Client: Which surface of the target does this antibody Fv cover? The target is the phosphorylated carbohydrates phosphatase TM_1254 from Bacillota.

Target sequence: MRGAIFDVDGTLLDSMQVWWDVVVDFFKEHGVELPYEEAKEYKEMTMNESIPTIKNRLNLDLSFEELSNTFMHMGLKQYETTVPLKKGADKYLKKLHNSGIKIAIATSGYEELCKTAFTRLGVWNYIDACAFSSEVGVNKSNPDVYLLAAKRIGIPPEECTVFEDITTGIGGAKKGGFSTCAIFDETNADETDALKQLSDHYITGWEELL

Starting design: VH: QVQLQESGPGLVKPSETLSLTCTVSGFPIDEYALHWVRQAPGKGLEWLGVILVFGTTKYNTPFTSRLTISVDTSKNQFSLKLSSVTAADTAVYYCARQEGEALDHWGQGTLVTVSS VL: EIVLTQSPDFQSVTPKEKVTITCRASQSVFFSFHWYQQKPDQSPKLLIKHFFRLESGIPSRFSGSGSGTDFTLTINSLEAEDAATYYCQQSLNYPWTFGQGTKLEIK

Modelled complex:
Amino acid sequence: MRGAIFDVDGTLLDSMQVWWDVVVDFFKEHGVELPYEEAKEYKEMTMNESIPTIKNRLNLDLSFEELSNTFMHMGLKQYETTVPLKKGADKYLKKLHNSGIKIAIATSGYEELCKTAFTRLGVWNYIDACAFSSEVGVNKSNPDVYLLAAKRIGIPPEECTVFEDITTGIGGAKKGGFSTCAIFDETNADETDALKQLSDHYITGWEELL
Amino acid sequence: QVQLQESGPGLVKPSETLSLTCTVSGFPIDEYALHWVRQAPGKGLEWLGVILVFGTTKYNTPFTSRLTISVDTSKNQFSLKLSSVTAADTAVYYCARQEGEALDHWGQGTLVTVSS
Amino acid sequence: EIVLTQSPDFQSVTPKEKVTITCRASQSVFFSFHWYQQKPDQSPKLLIKHFFRLESGIPSRFSGSGSGTDFTLTINSLEAEDAATYYCQQSLNYPWTFGQGTKLEIK
Repeated sequence: MRGAIFDVDGTLLDSMQVWWDVVVDFFKEHGVELPYEEAKEYKEMTMNESIPTIKNRLNLDLSFEELSNTFMHMGLKQYETTVPLKKGADKYLKKLHNSGIKIAIATSGYEELCKTAFTRLGVWNYIDACAFSSEVGVNKSNPDVYLLAAKRIGIPPEECTVFEDITTGIGGAKKGGFSTCAIFDETNADETDALKQLSDHYITGWEELL
Repeated sequence: QVQLQESGPGLVKPSETLSLTCTVSGFPIDEYALHWVRQAPGKGLEWLGVILVFGTTKYNTPFTSRLTISVDTSKNQFSLKLSSVTAADTAVYYCARQEGEALDHWGQGTLVTVSS
Repeated sequence: EIVLTQSPDFQSVTPKEKVTITCRASQSVFFSFHWYQQKPDQSPKLLIKHFFRLESGIPSRFSGSGSGTDFTLTINSLEAEDAATYYCQQSLNYPWTFGQGTKLEIK
């Protein structure tokens, strides 16, 4: 392996629960500490599904649009301030960097949020290149974003490993001729068996590679 | 230093094909999505289309039958062809580079007048 | 197609004033929203990515805020050189679209 290509959300960043954290924080702002079992239910809902329930639970006199906009802004702020790396991600990125392995990110997420989070977390300097799905115009079921990442670090696909947390991304990477490593994320636990079958490697956390 | 520069004829007759070239420097042309945007005199910006990194094109709806965007990586150029032009196609034409989701560098623009 | 509607179309402004320009999207565009500045006889220039992120070299008097459908560009202490037309733009869906523009002129 001479190149490593990483997904961001659910792979390097522990960010898949941002929505749940927004809801918990919003309830706290309204004087309510949600019981764990109630908070857990919001984890499986989209923002649009949860808004009517939250409006009723807190007796809010806000429009759907006003509440939606508030939650989106709170979510954005978390990337700027609080979203952490997954455990051991910083150490693994440092290990690869110190070994002379080129590092890229390939993401469907937002460029400026990735830069902001990684700069705050002290790992941006390890990233040699970025590729975003918007640059290639197709989603991660296709290899295009991974091929662009590999091209930008100057390493051929067969000498790169793609790290991903979902079957869609692993499938896309395989079509591009990449080696694949899936990593566990709680929000994708139902895909674990499929990821183990589809991927060249499967890990439960970055510490397995240290 | 990232640079883009439009070139082509400033005058085109109605019903003919408008053809423009954008020459780029300071970045690898085959690693960026490349756009055309126009601005009619005294009007706002109108997105025409894009050629994505691996050659897929997307065109604004009114132009799908008339517009072709292509790239020549060996010359560091990409081009616009707009067929069957009318006076309504008189505008300043800009080429622009996409970085991430935004157009971070633009050419200086070239005025094309459609007149008999 | 996502329609962007700017307000106002035109504003006569005095130096050192706080200026606010708004843009409303016909549907949520999430983070895929940007602001451009076009000075007279010049090309557009990217000011703000992702509605809040200032581009390198842009003065700190410019700021952006908003949420999925409603976005605001603010100039906290207007300079004479800020006389320009300002465009919002969405990159969520093809076709990409611009707002109709807001022209600021020095009074």

Consultant: It covers several helices and nearby loops. The heavy chain lies over the target's V136 loop and the helix carrying D144, L148, K151 and R152. The light chain meets a hydrophobic patch of M72, L76, Y110 and L113, beside acidic E111 and E112. Numbering is sequential along each chain. All structures and outcomes here are computed predictions, with no measurements behind them.

Client: What does light F31S do in CDR-L1?

Consultant: Predicted affinity is far lower. The phenylalanine rests against target L76, Y110 and L113, and serine is probably too small and polar to cover that patch. The variant cannot be placed reliably on the target, so its contacts are unknown.

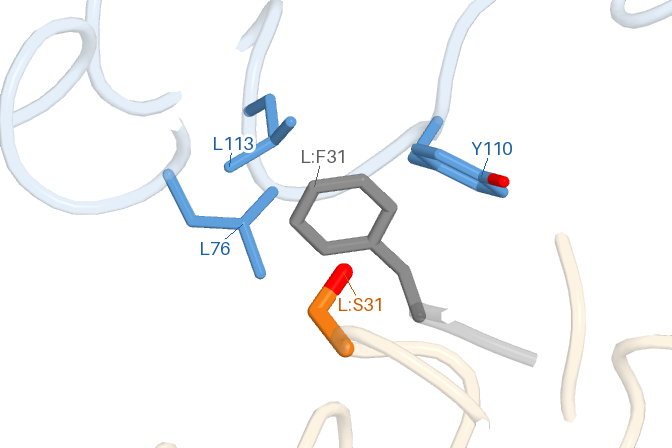
Light F31S near target L76, Y110 and L113, with the old side chain gray, the new one orange and target residues blue. Only one of the repeated predictions is pictured each time, with dashes for its possible hydrogen bonds; a bond that most other predictions lack is treated as absent in the text.

Client: And light R53K, in CDR-L2?

Consultant: It ranks lower, so the start remains the current lead. Arginine forms a salt bridge with target E112 and a hydrogen bond to T116. Lysine keeps the charge, but without a dependable model of this complex, the cause stays open.

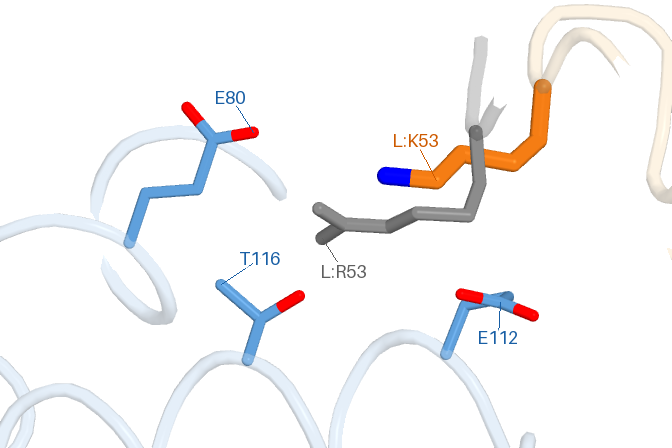
Light R53K beside target E80, E112 and T116.

Client: How does heavy T56R fare in CDR-H2?

Consultant: It is predicted to bind more tightly and becomes the current lead. Threonine makes no lasting contact, whereas arginine reaches target V138 and forms a salt bridge with D144. Its length and positive charge seem well matched to that acidic edge.

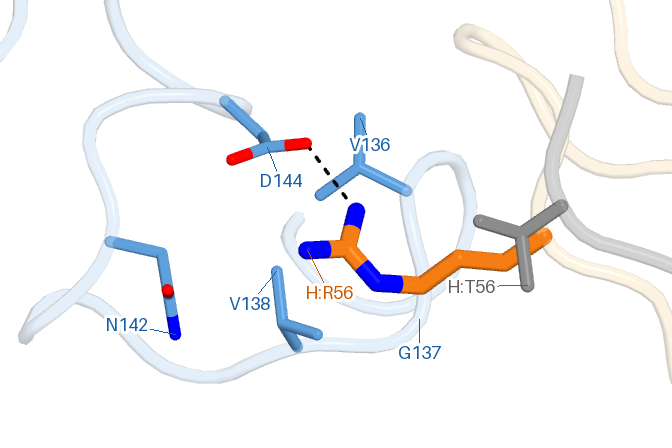
Heavy T56R with target V138, N142 and D144.

Client: What about heavy G100K in CDR-H3?

Consultant: That change is predicted to be harmful. Glycine only grazes target E111, S134 and E135, while lysine presses against E111 and F132. However, heavy V53 loses its backbone hydrogen bond to target E135, heavy E31 its packing against R152, and light K49 its salt bridge to E111. The long side chain may unsettle the surrounding fit.

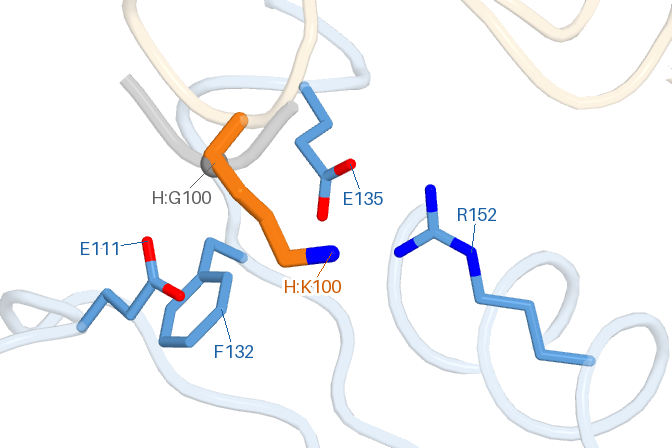
Heavy G100K among target E111, F132, E135 and R152.

Client: What comes of heavy L52F, in CDR-H2?

Consultant: Predicted affinity is higher, and the change is kept. Leucine touches target V136, and the broader ring covers G137 too, plausibly suiting the exposed backbone of a glycine. Other contacts shift as well: light F51 gains target H73, for example, while heavy D30 and E31 lose packing against K151 and R152.

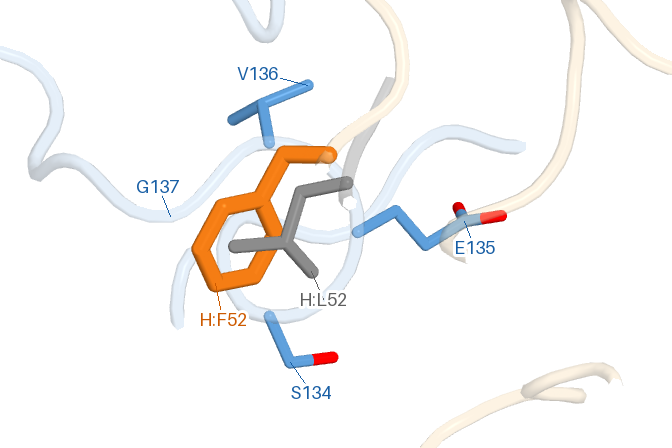
Heavy L52F beside target S134, E135, V136 and G137.

Client: And heavy A102Y, in CDR-H3?

Consultant: It ranks about the same and is not adopted. Alanine has no stable contact, and tyrosine adds a hydrogen bond to target E111. That bond may only repay the cost of taking both groups away from water.

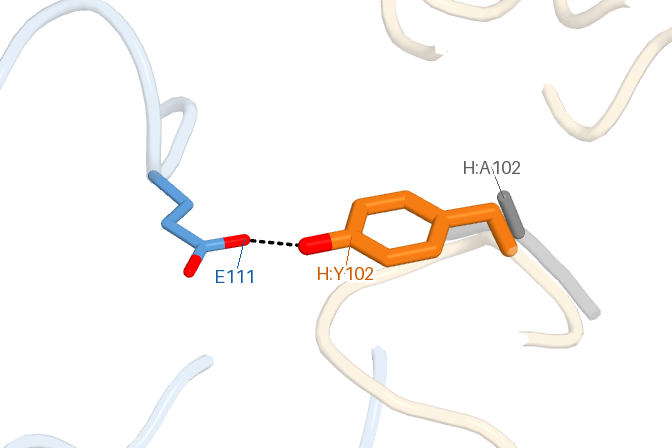
Heavy A102Y with target E111.

Client: What happens with heavy R56Y?

Consultant: The design is predicted to bind more weakly, so arginine stays. Tyrosine preserves the contact with target V138 but gives up the D144 salt bridge, suggesting that packing alone is insufficient here.

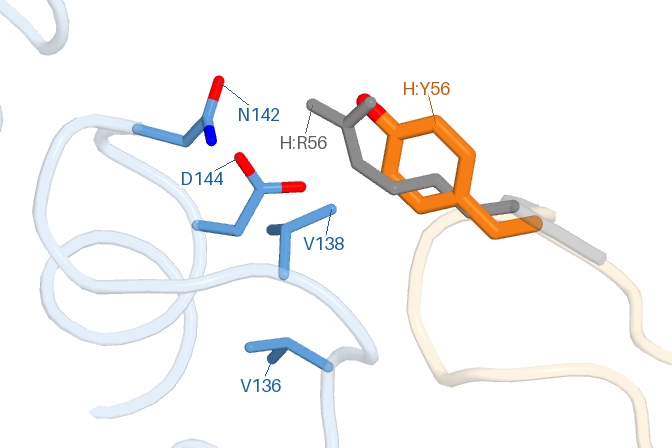
Heavy R56Y near target V138 and D144.

Client: How about light S32F in CDR-L1?

Consultant: This step ranks lower. Serine just brushes target Y110, and phenylalanine finds no consistent partner. Heavy E101 also ends up near target E111, like charge against like, so the bulk may shift the interface without adding useful packing.

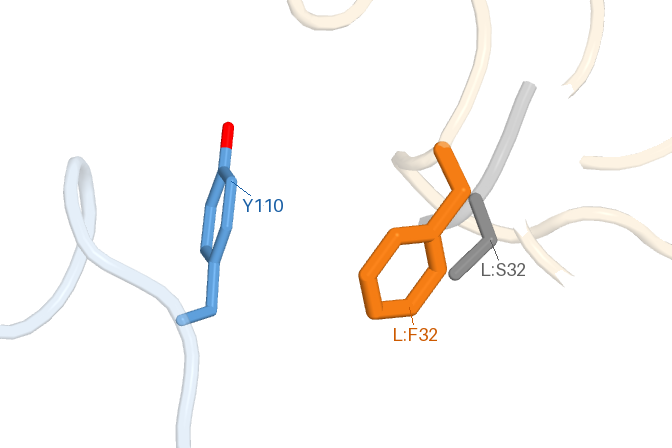
Light S32F beside target Y110.

Client: What does light R53T do?

Consultant: It is predicted to be harmless, with no gain, so the current lead stands. Threonine gives up arginine's salt bridges to target E80 and E112 and its hydrogen bond to T116, while heavy D30 regains packing against K151. The arginine's contacts therefore look dispensable. They don't explain why lysine fares worse, though that comparison uses an earlier lead.

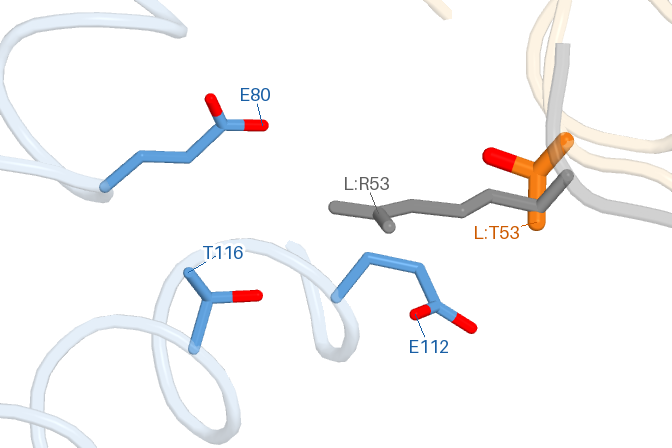
Light R53T with target E80, E112 and T116.

Client: And heavy D30G/F52K, spanning CDR-H1 and CDR-H2?

Consultant: Predicted affinity is far lower. The pair removes the aspartate that pairs with target K151 and the ring covering V136 and G137. No trustworthy binding arrangement emerges, and either change, or both, could be responsible.

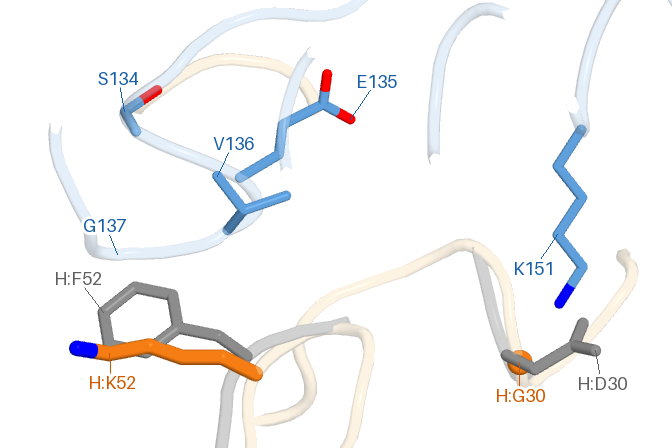
Heavy D30G/F52K with target V136, G137 and K151.

Client: What about heavy V53L in CDR-H2?

Consultant: It ranks lower. Leucine keeps valine's contact with target L148 and adds V136, but neighbouring heavy F54 loses V136, and light R53 loses its bond to T116. The larger side chain may simply compete with its neighbour for space.

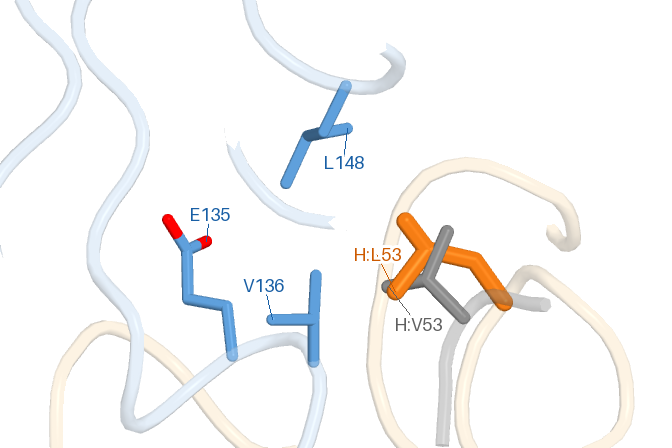
Heavy V53L among target E135, V136 and L148.

Client: How does heavy A102R/light F31L fare?

Consultant: This pair is predicted to be helpful and gives the new current lead. Arginine forms a salt bridge with target E111, where alanine has no steady partner. Leucine retains target Y110 and L113 while releasing M72 and L76, so a smaller hydrophobic residue appears adequate. The charge pairing is a plausible gain, but neither change is assessed alone.

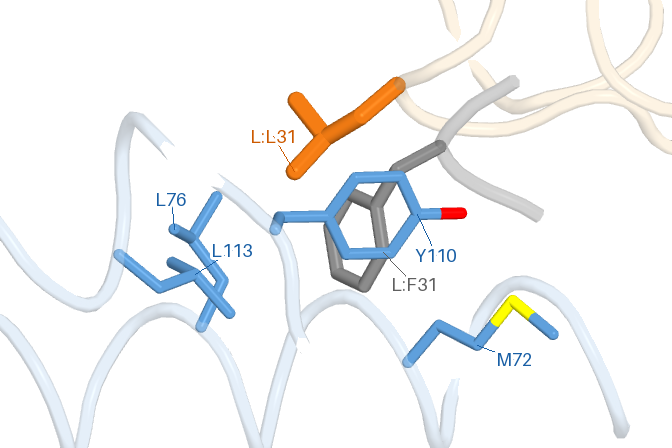
Light F31L with target M72, L76, Y110 and L113.

Client: And heavy F52L/light F30T?

Consultant: Together they are predicted to bind more weakly. Heavy L52 holds target V136 and G137 but loses the ring's contact with E135. In CDR-L1, light T30 keeps target M72 and hydrogen-bonds to Y110, but loses H73 and L76. Reduced packing at either site could matter, and the earlier heavy L52F step suggests that reversing it contributes.

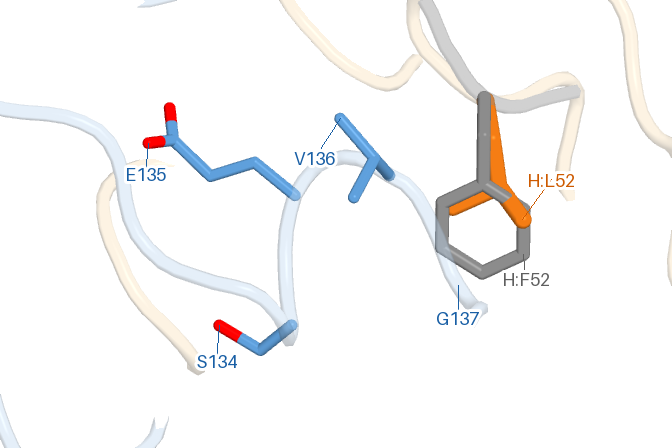
Heavy F52L beside target E135, V136 and G137.

Client: What comes of heavy R56I/light S28K?

Consultant: Predicted affinity is lower. Isoleucine touches target V138 without bridging to D144, much as tyrosine does. In CDR-L1, serine's faint contact with target N69 gives way to a lysine with no settled partner. The lost salt bridge is a reasonable suspect, although lysine may share the blame.

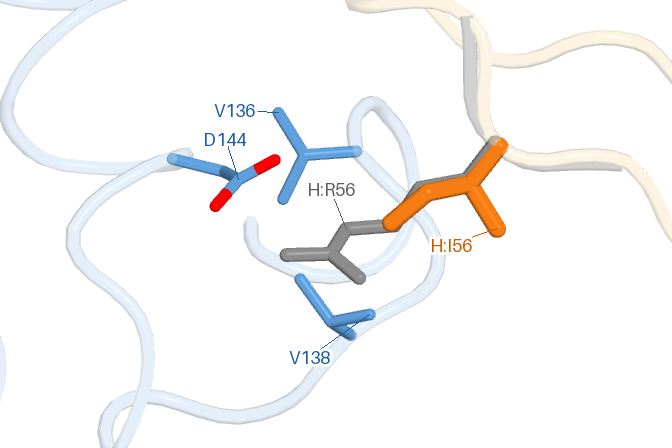
Heavy R56I near target V136, V138 and D144, with the old binder laid onto the new pose.

Client: How about heavy R56N/light F30I?

Consultant: The ranking is essentially unchanged, and the current lead stays. Asparagine trades target V138 and D144 for a hydrogen bond to the V136 backbone. Isoleucine keeps only M72 of the ring's partners, and light K49 gains a salt bridge to target E112. New polar contacts may offset the losses, so the D144 bridge does not look essential.

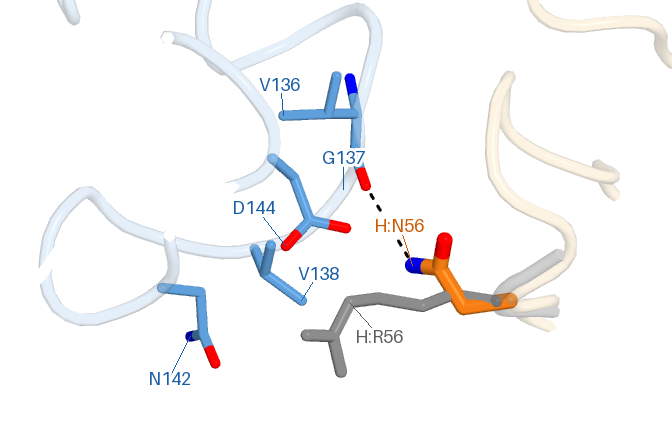
Heavy R56N with target V136, V138 and D144.

Client: What does heavy G100A/light F52Y do?

Consultant: It ranks higher, and both changes are kept. Where glycine only skims the surface, alanine nestles against target E111 and F132, with a backbone hydrogen bond to S134. It reaches the same partners as lysine, perhaps with less disturbance. In CDR-L2, phenylalanine has no persistent contact, whereas tyrosine meets target L76 and hydrogen-bonds to E80 and E112, presumably through its hydroxyl. The credit cannot be divided between them.

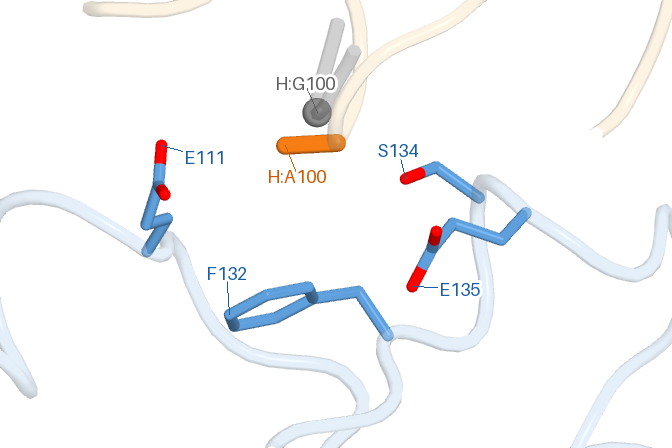
Heavy G100A among target E111, F132, S134 and E135.

Client: Which design is best overall?

Consultant: That one, carrying heavy L52F/T56R/G100A/A102R and light F31L/F52Y. It ranks far higher than the start, and its interface is modelled with confidence.

Final design: VH: QVQLQESGPGLVKPSETLSLTCTVSGFPIDEYALHWVRQAPGKGLEWLGVIFVFGRTKYNTPFTSRLTISVDTSKNQFSLKLSSVTAADTAVYYCARQEAERLDHWGQGTLVTVSS VL: EIVLTQSPDFQSVTPKEKVTITCRASQSVFLSFHWYQQKPDQSPKLLIKHFYRLESGIPSRFSGSGSGTDFTLTINSLEAEDAATYYCQQSLNYPWTFGQGTKLEIK

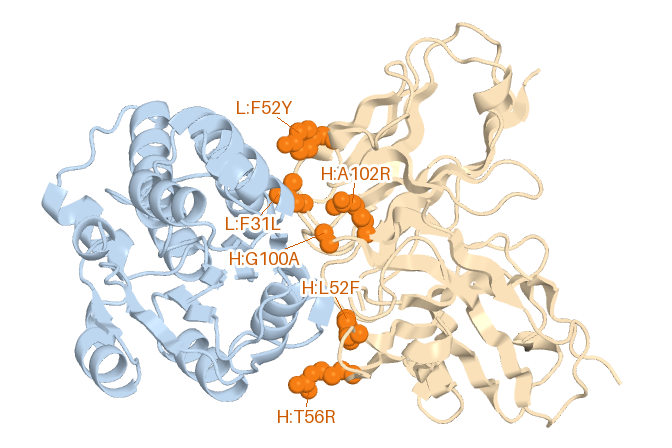
The whole final complex, with the target pale blue, the binder pale orange and side chains that differ from the start as orange spheres.

Client: So what does this target want from a binder?

Consultant: The predictions favor hydrophobic cover bordered by polar partners. Heavy F52, V53 and F54 cover the target's V136 loop, L147 and L148, with a ring preferred at heavy 52. Heavy 56 does well with arginine reaching target D144, while acidic heavy D30 and E31 pair with K151 and R152. Light 30 and 31 suit hydrophobic side chains over target M72, Y110 and L113. On evidence from paired changes, the acidic region around target E80, E111 and E112 suits a small alanine at heavy 100, arginine at heavy 102 and tyrosine at light 52.

They disfavor serine at light 31, lysine at heavy 100 or light 53, extra bulk at heavy 53 or light 32, and side chains at heavy 56 that offer packing without a polar contact.